# Side-chain replacements in a minibinder against IraP

Target, the anti-adapter protein IraP from Enterobacterales: MKNLVAELLIRLAEKEAESKELVAQVEALEIVMTALLRKLDSEHLRQINESVTSAMNTASVSDAGTDHPEEVTLLENYIQRLLTHPRQ

Starting design, a 69-residue minibinder: SSEKIEKIIKAIESLPESPNREELKEEVEELRRRIPGIHPKVVALIVIKFGIVNNDEGIMTLGIILYLQ

Predicted structure:
Amino acid sequence: MKNLVAELLIRLAEKEAESKELVAQVEALEIVMTALLRKLDSEHLRQINESVTSAMNTASVSDAGTDHPEEVTLLENYIQRLLTHPRQ
Amino acid sequence: SSEKIEKIIKAIESLPESPNREELKEEVEELRRRIPGIHPKVVALIVIKFGIVNNDEGIMTLGIILYLQ
Repeated sequence: MKNLVAELLIRLAEKEAESKELVAQVEALEIVMTALLRKLDSEHLRQINESVTSAMNTASVSDAGTDHPEEVTLLENYIQRLLTHPRQ
Repeated sequence: SSEKIEKIIKAIESLPESPNREELKEEVEELRRRIPGIHPKVVALIVIKFGIVNNDEGIMTLGIILYLQ
């Protein structure tokens, strides 16, 4: 039992480090994507939004999407934030 | 970890042959080498980004599916 608790604490620390790295990588991606999206005219942005929506709909009815409905909703919200309100 | 990234690479290889597929595969393989502990969800987000940048709906769809797994 003590060895299990020590192992869980180590894994929690590793999870925390992974989470911080993940946030940094996502923030870097968001910055670059926002800059790229702002260079597009409205017709290109509309076409991308249409394609991403179609891809999202296809993925949401897949086995992965139906197994994780809350994650689908969360992902849809973040994608739409990126596409409709590019980072200032 | 490494096994999940290998499954992602195999999923990319299952896409129809295209310059986009080959470039994406190379990018993911480089990410695995450069960041050995890279989280599979981050790789999936990069796949989505690649699809958006290249207006490639098939790659967008794959990336979203990989993210949800």

The site on IraP is mostly helical, with nonpolar residues such as Leu29, Met33, Val52, Ala55 and Leu75 alongside polar ones such as Gln25, Ser51 and Glu71.

All structures are computed, and whether binding rises or falls is a prediction that no measurement has confirmed. Each candidate is made from, and compared with, the best design so far, called the reference.

## Lysine 49 to serine

The starting design cannot be placed reliably on IraP, so the contacts of its Lys49, in helix 3, are unknown. What does serine do there?

Result: The replacement is expected to enhance affinity and is kept. Ser49 rests against target Met33, a nonpolar neighbor that probably suits a small side chain better than a long, charged one.

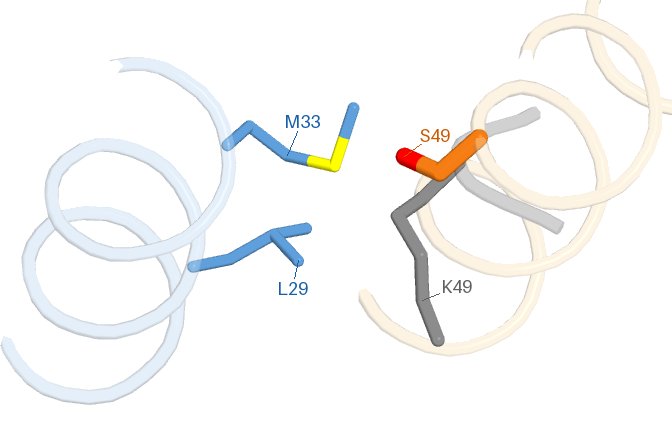
Lysine 49 to serine, with the old side chain gray, the new one orange, and target Leu29 and Met33 blue. Only one of the repeated predictions is pictured each time, with dashes for its possible hydrogen bonds; the text goes by what most predictions agree on, which may be fewer bonds.

## Isoleucine 52 to methionine, methionine 60 to isoleucine

Binder Ile52 in helix 3 touches target Ile48 and Val52, while Met60 in helix 4 touches target Ser51, Val52 and Ala55. What if they trade side chains?

Result: This candidate is expected to enhance affinity and becomes the reference. Both positions keep their partners, and Met52 also reaches target Leu83, plausibly through its longer, flexible chain. Binder Asn55 and Glu57 gain contact with target Gln47 and Ser54, respectively. Neither replacement can be credited alone.

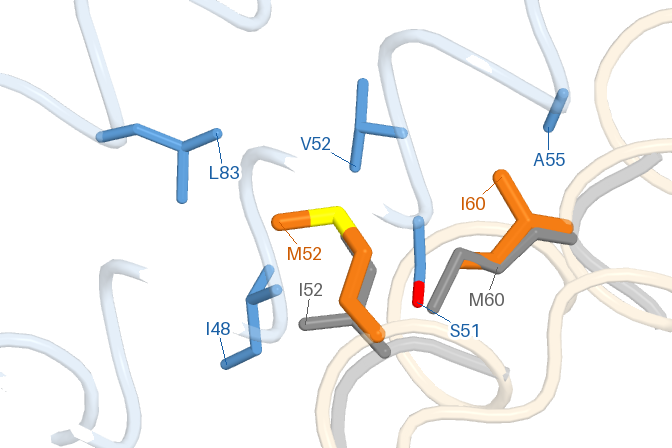
Isoleucine 52 to methionine and methionine 60 to isoleucine, with target Ile48, Val52, Ala55 and Leu83.

## Isoleucine 60 to leucine, isoleucine 65 to glutamine, tyrosine 67 to phenylalanine

In binder helix 4, Ile60 meets target Ser51, Val52 and Ala55, Ile65 meets target Ala59 and Ser62, and Tyr67 meets target Glu71 and Leu75. How do these replacements fare?

Result: They are expected to reduce affinity and are dropped. Leu60 keeps its partners, but Gln65 only grazes IraP and Phe67 loses target Glu71. Binder Met52 loses target Leu83, and Asn55 loses its contacts. Polar glutamine may cover the patch around target Ala59 poorly.

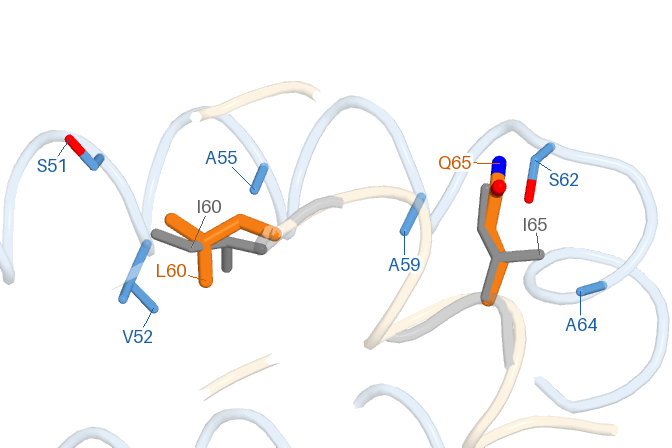
Isoleucine 60 to leucine and isoleucine 65 to glutamine, with target Val52, Ala55, Ala59 and Ser62.

## Serine 14 to lysine, isoleucine 46 to threonine, valine 53 to isoleucine

Binder Ile46 in helix 3 lies against target Leu29, whereas Ser14 (helix 1) and Val53 (helix 3) have no lasting contact. What follows from replacing all three?

Result: The set is expected to enhance affinity and is carried forward. Ile53 reaches target Met33, and this added nonpolar contact may outweigh Thr46 merely brushing target Leu29. Lys14 makes no steady contact.

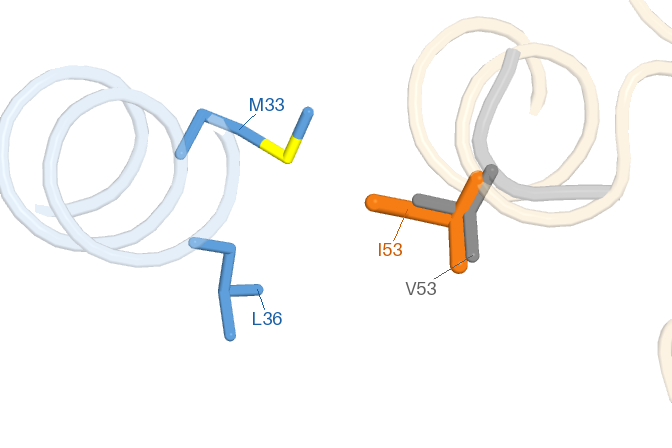
Valine 53 to isoleucine, with target Met33 and Leu36.

## Histidine 39 to serine, methionine 52 to isoleucine

His39, in a binder loop, touches target Leu22 and has a backbone hydrogen bond with target Gln25. Binder Met52 now sits among target Ile48, Val52, Ile79 and Leu83. How do shorter side chains compare?

Result: They are expected to reduce affinity greatly, so the reference stands. Ile52 retains only target Val52, Ser39 scarcely reaches target Leu22, and the hydrogen bond disappears. Lost burial in the hydrophobic cluster is a likely contributor.

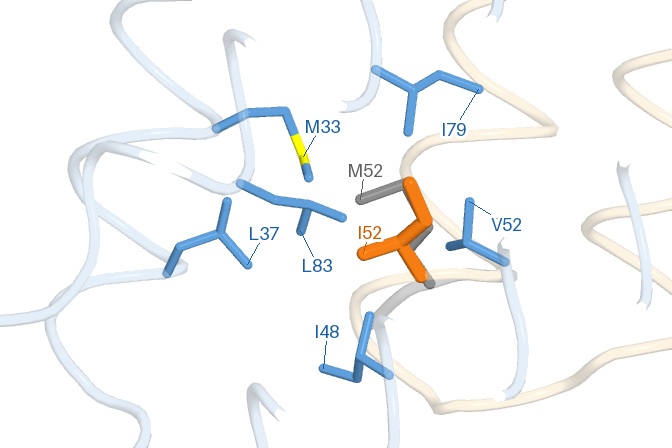
Methionine 52 to isoleucine, with target Ile48, Val52, Ile79 and Leu83.

## Glutamate 23 to arginine, glutamate 27 to isoleucine, isoleucine 35 to leucine

Binder Glu23 and Glu27 in helix 2 and Ile35 in a loop have no steady contact with IraP. What does replacing them do?

Result: The combination is expected to enhance affinity and is retained. The new residues also stay off the interface, and binder Tyr67 loses target Glu71, so the contacts do not explain the gain.

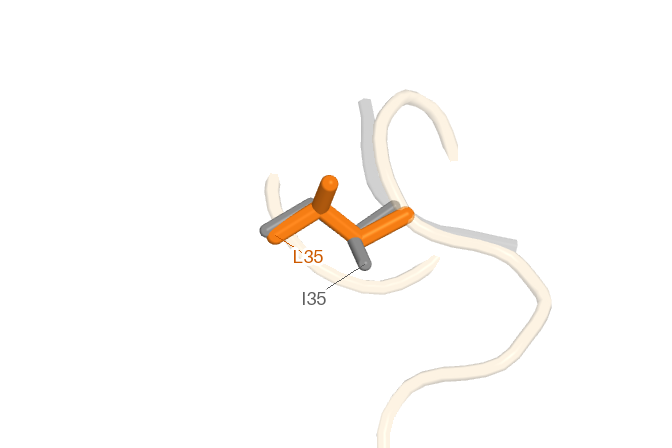
Isoleucine 35 to leucine, with no target residue near enough to draw.

## Arginine 23 to glutamate, leucine 35 to phenylalanine, isoleucine 65 to lysine

Of these binder residues, only Ile65 touches IraP, at target Ala59 and Ser62. Which way does this candidate go?

Result: It is expected to reduce affinity and is set aside. Lys65 keeps only target Ala59, binder Ile53 loses target Leu36, and Glu23 and Phe35 make no steady contact. Charge may suit position 65 poorly, though its effect is not isolated.

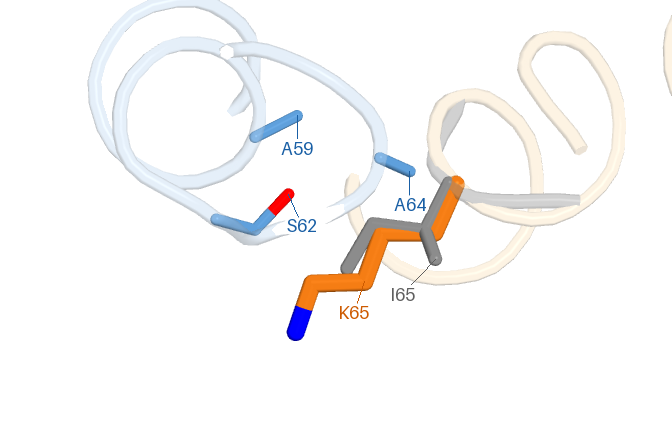
Isoleucine 65 to lysine, with target Ala59, Ser62 and Ala64.

## Valine 42 to phenylalanine, asparagine 55 to valine

Binder Val42 in helix 3 touches target Gln25. Asn55, in a binder loop, touches target Gln47 and hydrogen-bonds to target Ser51. What do an aromatic ring and a small nonpolar group bring?

Result: Together they are expected to enhance affinity, giving a new reference. Phe42 spans target Gln25 and Leu29, and Val55 keeps target Gln47. Binder Ile53 gains a backbone hydrogen bond with target His44, and Leu68 gains contact with target His68. These additions apparently outweigh the hydrogen bonds lost at binder positions 39 and 55.

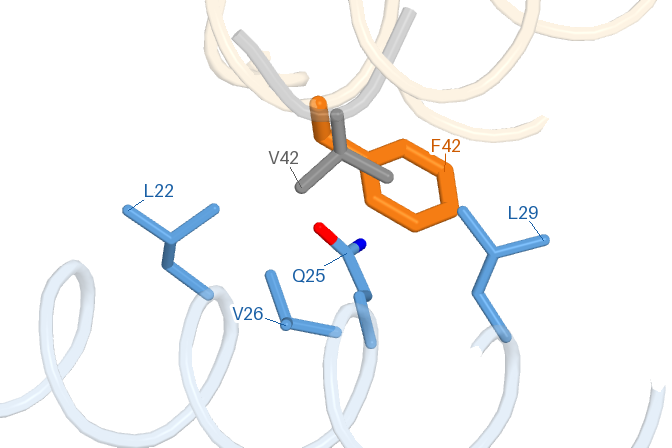
Valine 42 to phenylalanine, with target Leu22, Gln25, Val26 and Leu29.

## Serine 49 to tryptophan, valine 55 to histidine

Binder Ser49 contacts target Met33, and Val55 contacts target Gln47. What happens with rings at both positions?

Result: The pair is expected to reduce affinity sharply and is not kept. Trp49 adds target Leu29 and His55 shifts to target Ile48, but binder Met52 loses target Ile79 and Ile53 loses its hydrogen bond. The added bulk may displace neighboring contacts.

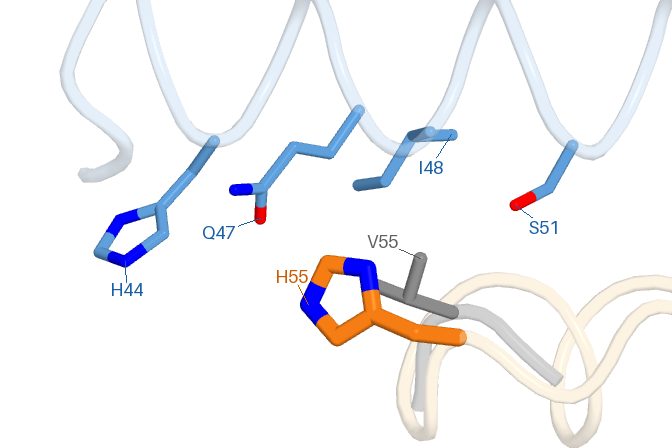
Valine 55 to histidine, with target His44, Gln47, Ile48 and Ser51.

## Isoleucine 64 to leucine, leucine 68 to methionine

In binder helix 4, Ile64 fits among target Ala55, Met56, Ala59 and Leu75. Binder Leu68 meets target Ala64, His68, Glu71 and Val72, with a backbone hydrogen bond to that histidine. Do these conservative replacements matter?

Result: They are expected to reduce affinity, and the reference stays. Leu64 keeps the same partners, while Met68 keeps the hydrogen bond but trades packing against target His68 and Glu71 for Leu75. Shape seems to matter as well as hydrophobicity.

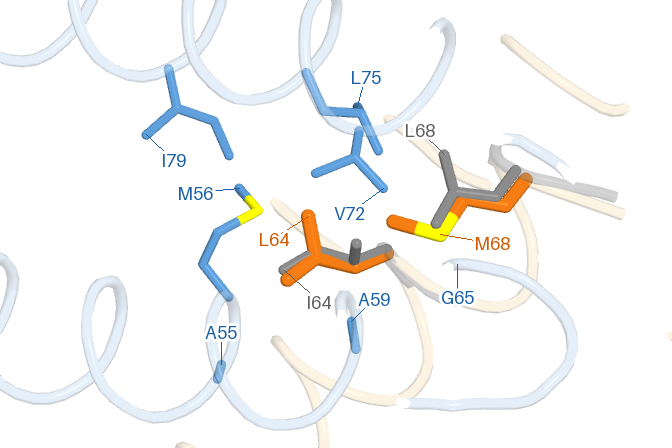
Isoleucine 64 to leucine and leucine 68 to methionine, with target Met56, Ala59, Val72 and Leu75.

## Methionine 52 to tryptophan

Binder Met52 contacts target Ile48, Val52, Ile79 and Leu83. How does a larger hydrophobic residue fare there?

Result: This single replacement is expected to reduce affinity greatly and is rejected. The binder can no longer be placed reliably, which suggests that the rigid indole does not fit where flexible methionine does.

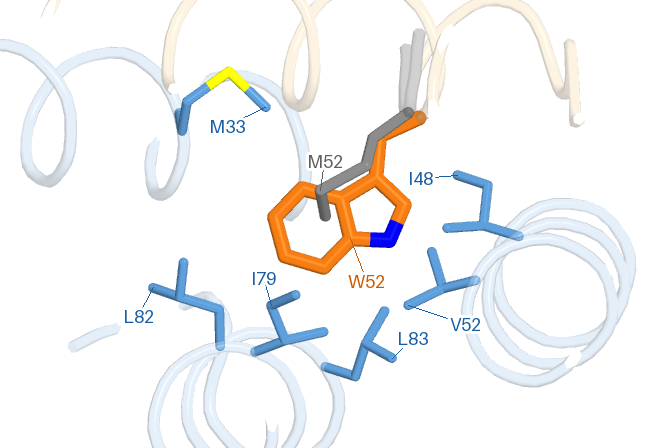
Methionine 52 to tryptophan, with target Ile48, Val52, Ile79 and Leu83.

## Threonine 61 to tyrosine, leucine 68 to tyrosine

On binder helix 4, Thr61 touches target Ala55 and Thr58, and Leu68 touches target Ala64, His68, Glu71 and Val72. What do two tyrosines do?

Result: They are expected to reduce affinity substantially and are discarded. Tyr61 exchanges target Ala55 for Ala59, and Tyr68 adds target Gly65 but loses the backbone hydrogen bond to target His68. The rings may prevent the helix from seating closely.

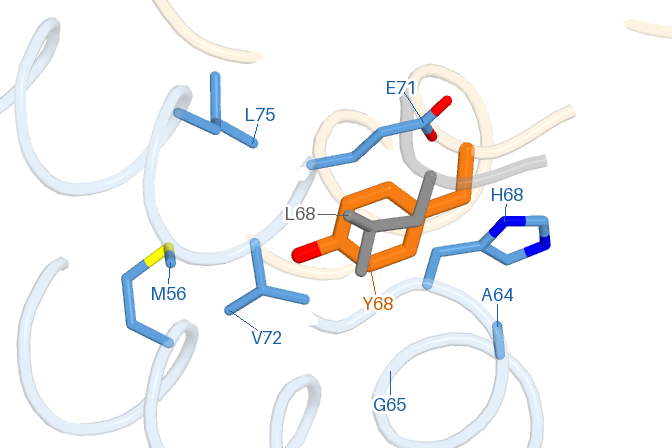
Leucine 68 to tyrosine, with target Ala64, Gly65, His68, Glu71 and Val72.

## Isoleucine 64 to tyrosine, isoleucine 65 to lysine

Both binder isoleucines touch target Ala59, and Ile64 also meets target Ala55, Met56 and Leu75. How do tyrosine and lysine compare?

Result: This candidate is expected to reduce affinity markedly and is dropped. Those contacts persist and Tyr64 adds target Ile79, though binder Leu68 loses packing against target His68. Bringing bulky, polar groups onto a nonpolar surface may cost more than the extra contact returns.

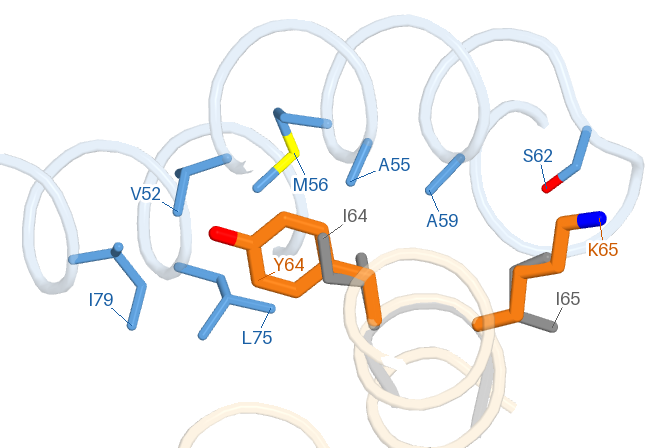
Isoleucine 64 to tyrosine and isoleucine 65 to lysine, with target Met56, Ala59, Leu75 and Ile79.

## Histidine 39 to aspartate, phenylalanine 42 to valine, serine 49 to methionine

Binder His39 touches target Leu22, Phe42 touches target Gln25 and Leu29, and Ser49 touches target Met33. What is the net effect of replacing them?

Result: Affinity is expected to stay about the same, so the reference is unchanged. All those contacts survive, Asp39 adds a backbone hydrogen bond with target Gln25, and Met49 adds target Leu29. Each replacement may be tolerated, or gains and losses may cancel.

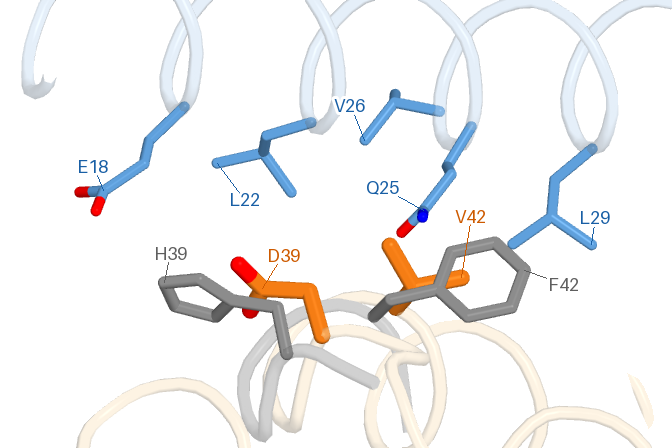
Histidine 39 to aspartate and phenylalanine 42 to valine, with target Leu22, Gln25 and Leu29.

## Phenylalanine 42 to isoleucine, leucine 45 to phenylalanine, isoleucine 64 to glutamine

In binder helix 3, Phe42 covers target Gln25 and Leu29, and Leu45 touches target Val26. Binder Ile64 occupies the patch around target Met56. How does this combination fare?

Result: It is expected to reduce affinity greatly and is not adopted. No reliable binding arrangement emerges, so contacts cannot identify the cause. Crowding at position 45 or a buried amide at 64 are both plausible.

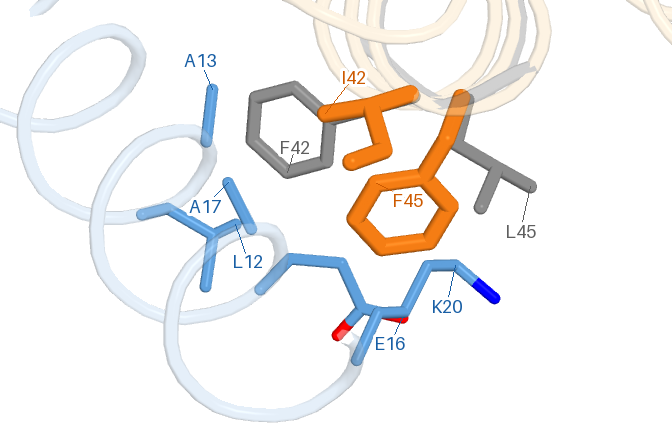
Phenylalanine 42 to isoleucine and leucine 45 to phenylalanine, with the old binder overlaid on the new pose near target Leu12, Glu16 and Lys20.

## Isoleucine 64 to alanine, tyrosine 67 to isoleucine

Binder Ile64 meets target Ala55, Met56, Ala59 and Leu75, and Tyr67 currently meets target Glu71 and Leu75. What comes of smaller side chains?

Result: They are expected to reduce affinity strongly, and the reference holds. Ala64 hardly reaches IraP, Ile67 keeps only target Leu75, binder Lys41 loses its salt bridge with target Glu71, and Leu68 parts from target His68. An underfilled interface is the likely reason.

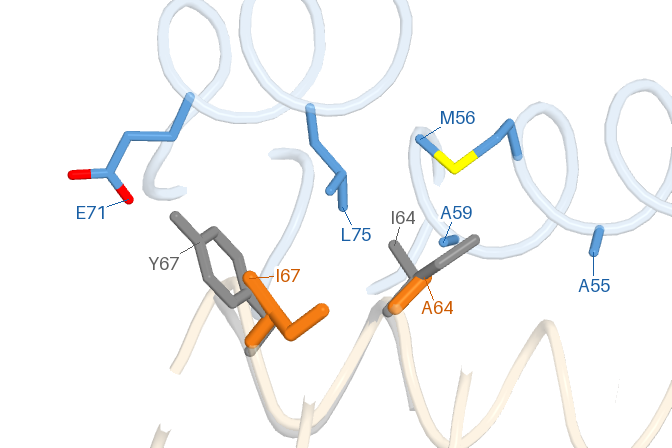
Isoleucine 64 to alanine and tyrosine 67 to isoleucine, with target Met56, Ala59, Glu71 and Leu75.

## The best design

The candidate that introduces Phe42 and Val55 is the best overall. Its interface is confidently modelled, and its accumulated replacements are expected to enhance affinity greatly over the start.

Final sequence: SSEKIEKIIKAIEKLPESPNRERLKEIVEELRRRLPGIHPKFVALTVISFGMINVDEGIITLGIILYLQ

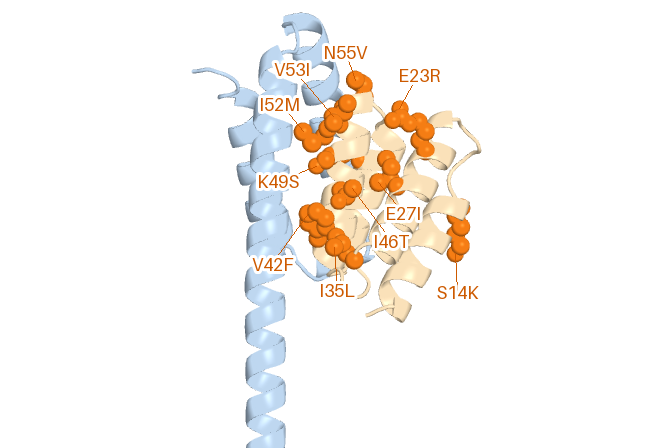
The final complex, with the target pale blue, the binder pale orange, and side chains that differ from the start as orange spheres.

## What IraP wants from a binder

The predictions favor a largely nonpolar face on binder helices 3 and 4. On helix 3, they favor flexible methionine at 52, reaching target Ile48, Val52, Ile79 and Leu83. Binder Ser49 and Ile53 cover target Met33, while Phe42 and Leu45 cover target Gln25, Val26 and Leu29. Positions 39, 42 and 49 allow some variation, at least in combination.

On helix 4, they favor isoleucine at 60, 64 and 65, along target Val52, Ala55 and Ala59, supported by binder Thr61, Tyr67 and Leu68. Polar links complete the modelled interface: binder Lys41 to target Glu71, binder Glu57 to target Ser54, and backbone hydrogen bonds to target His44 and His68.

The clearest thing to avoid is tryptophan at 52, and lysine at 49 also fares worse than serine. With less certainty, because the replacements come in groups, the predictions disfavor isoleucine at 52, large rings at 49, 61 and 68, polar residues at 65, and smaller, bulkier or more polar residues at 64.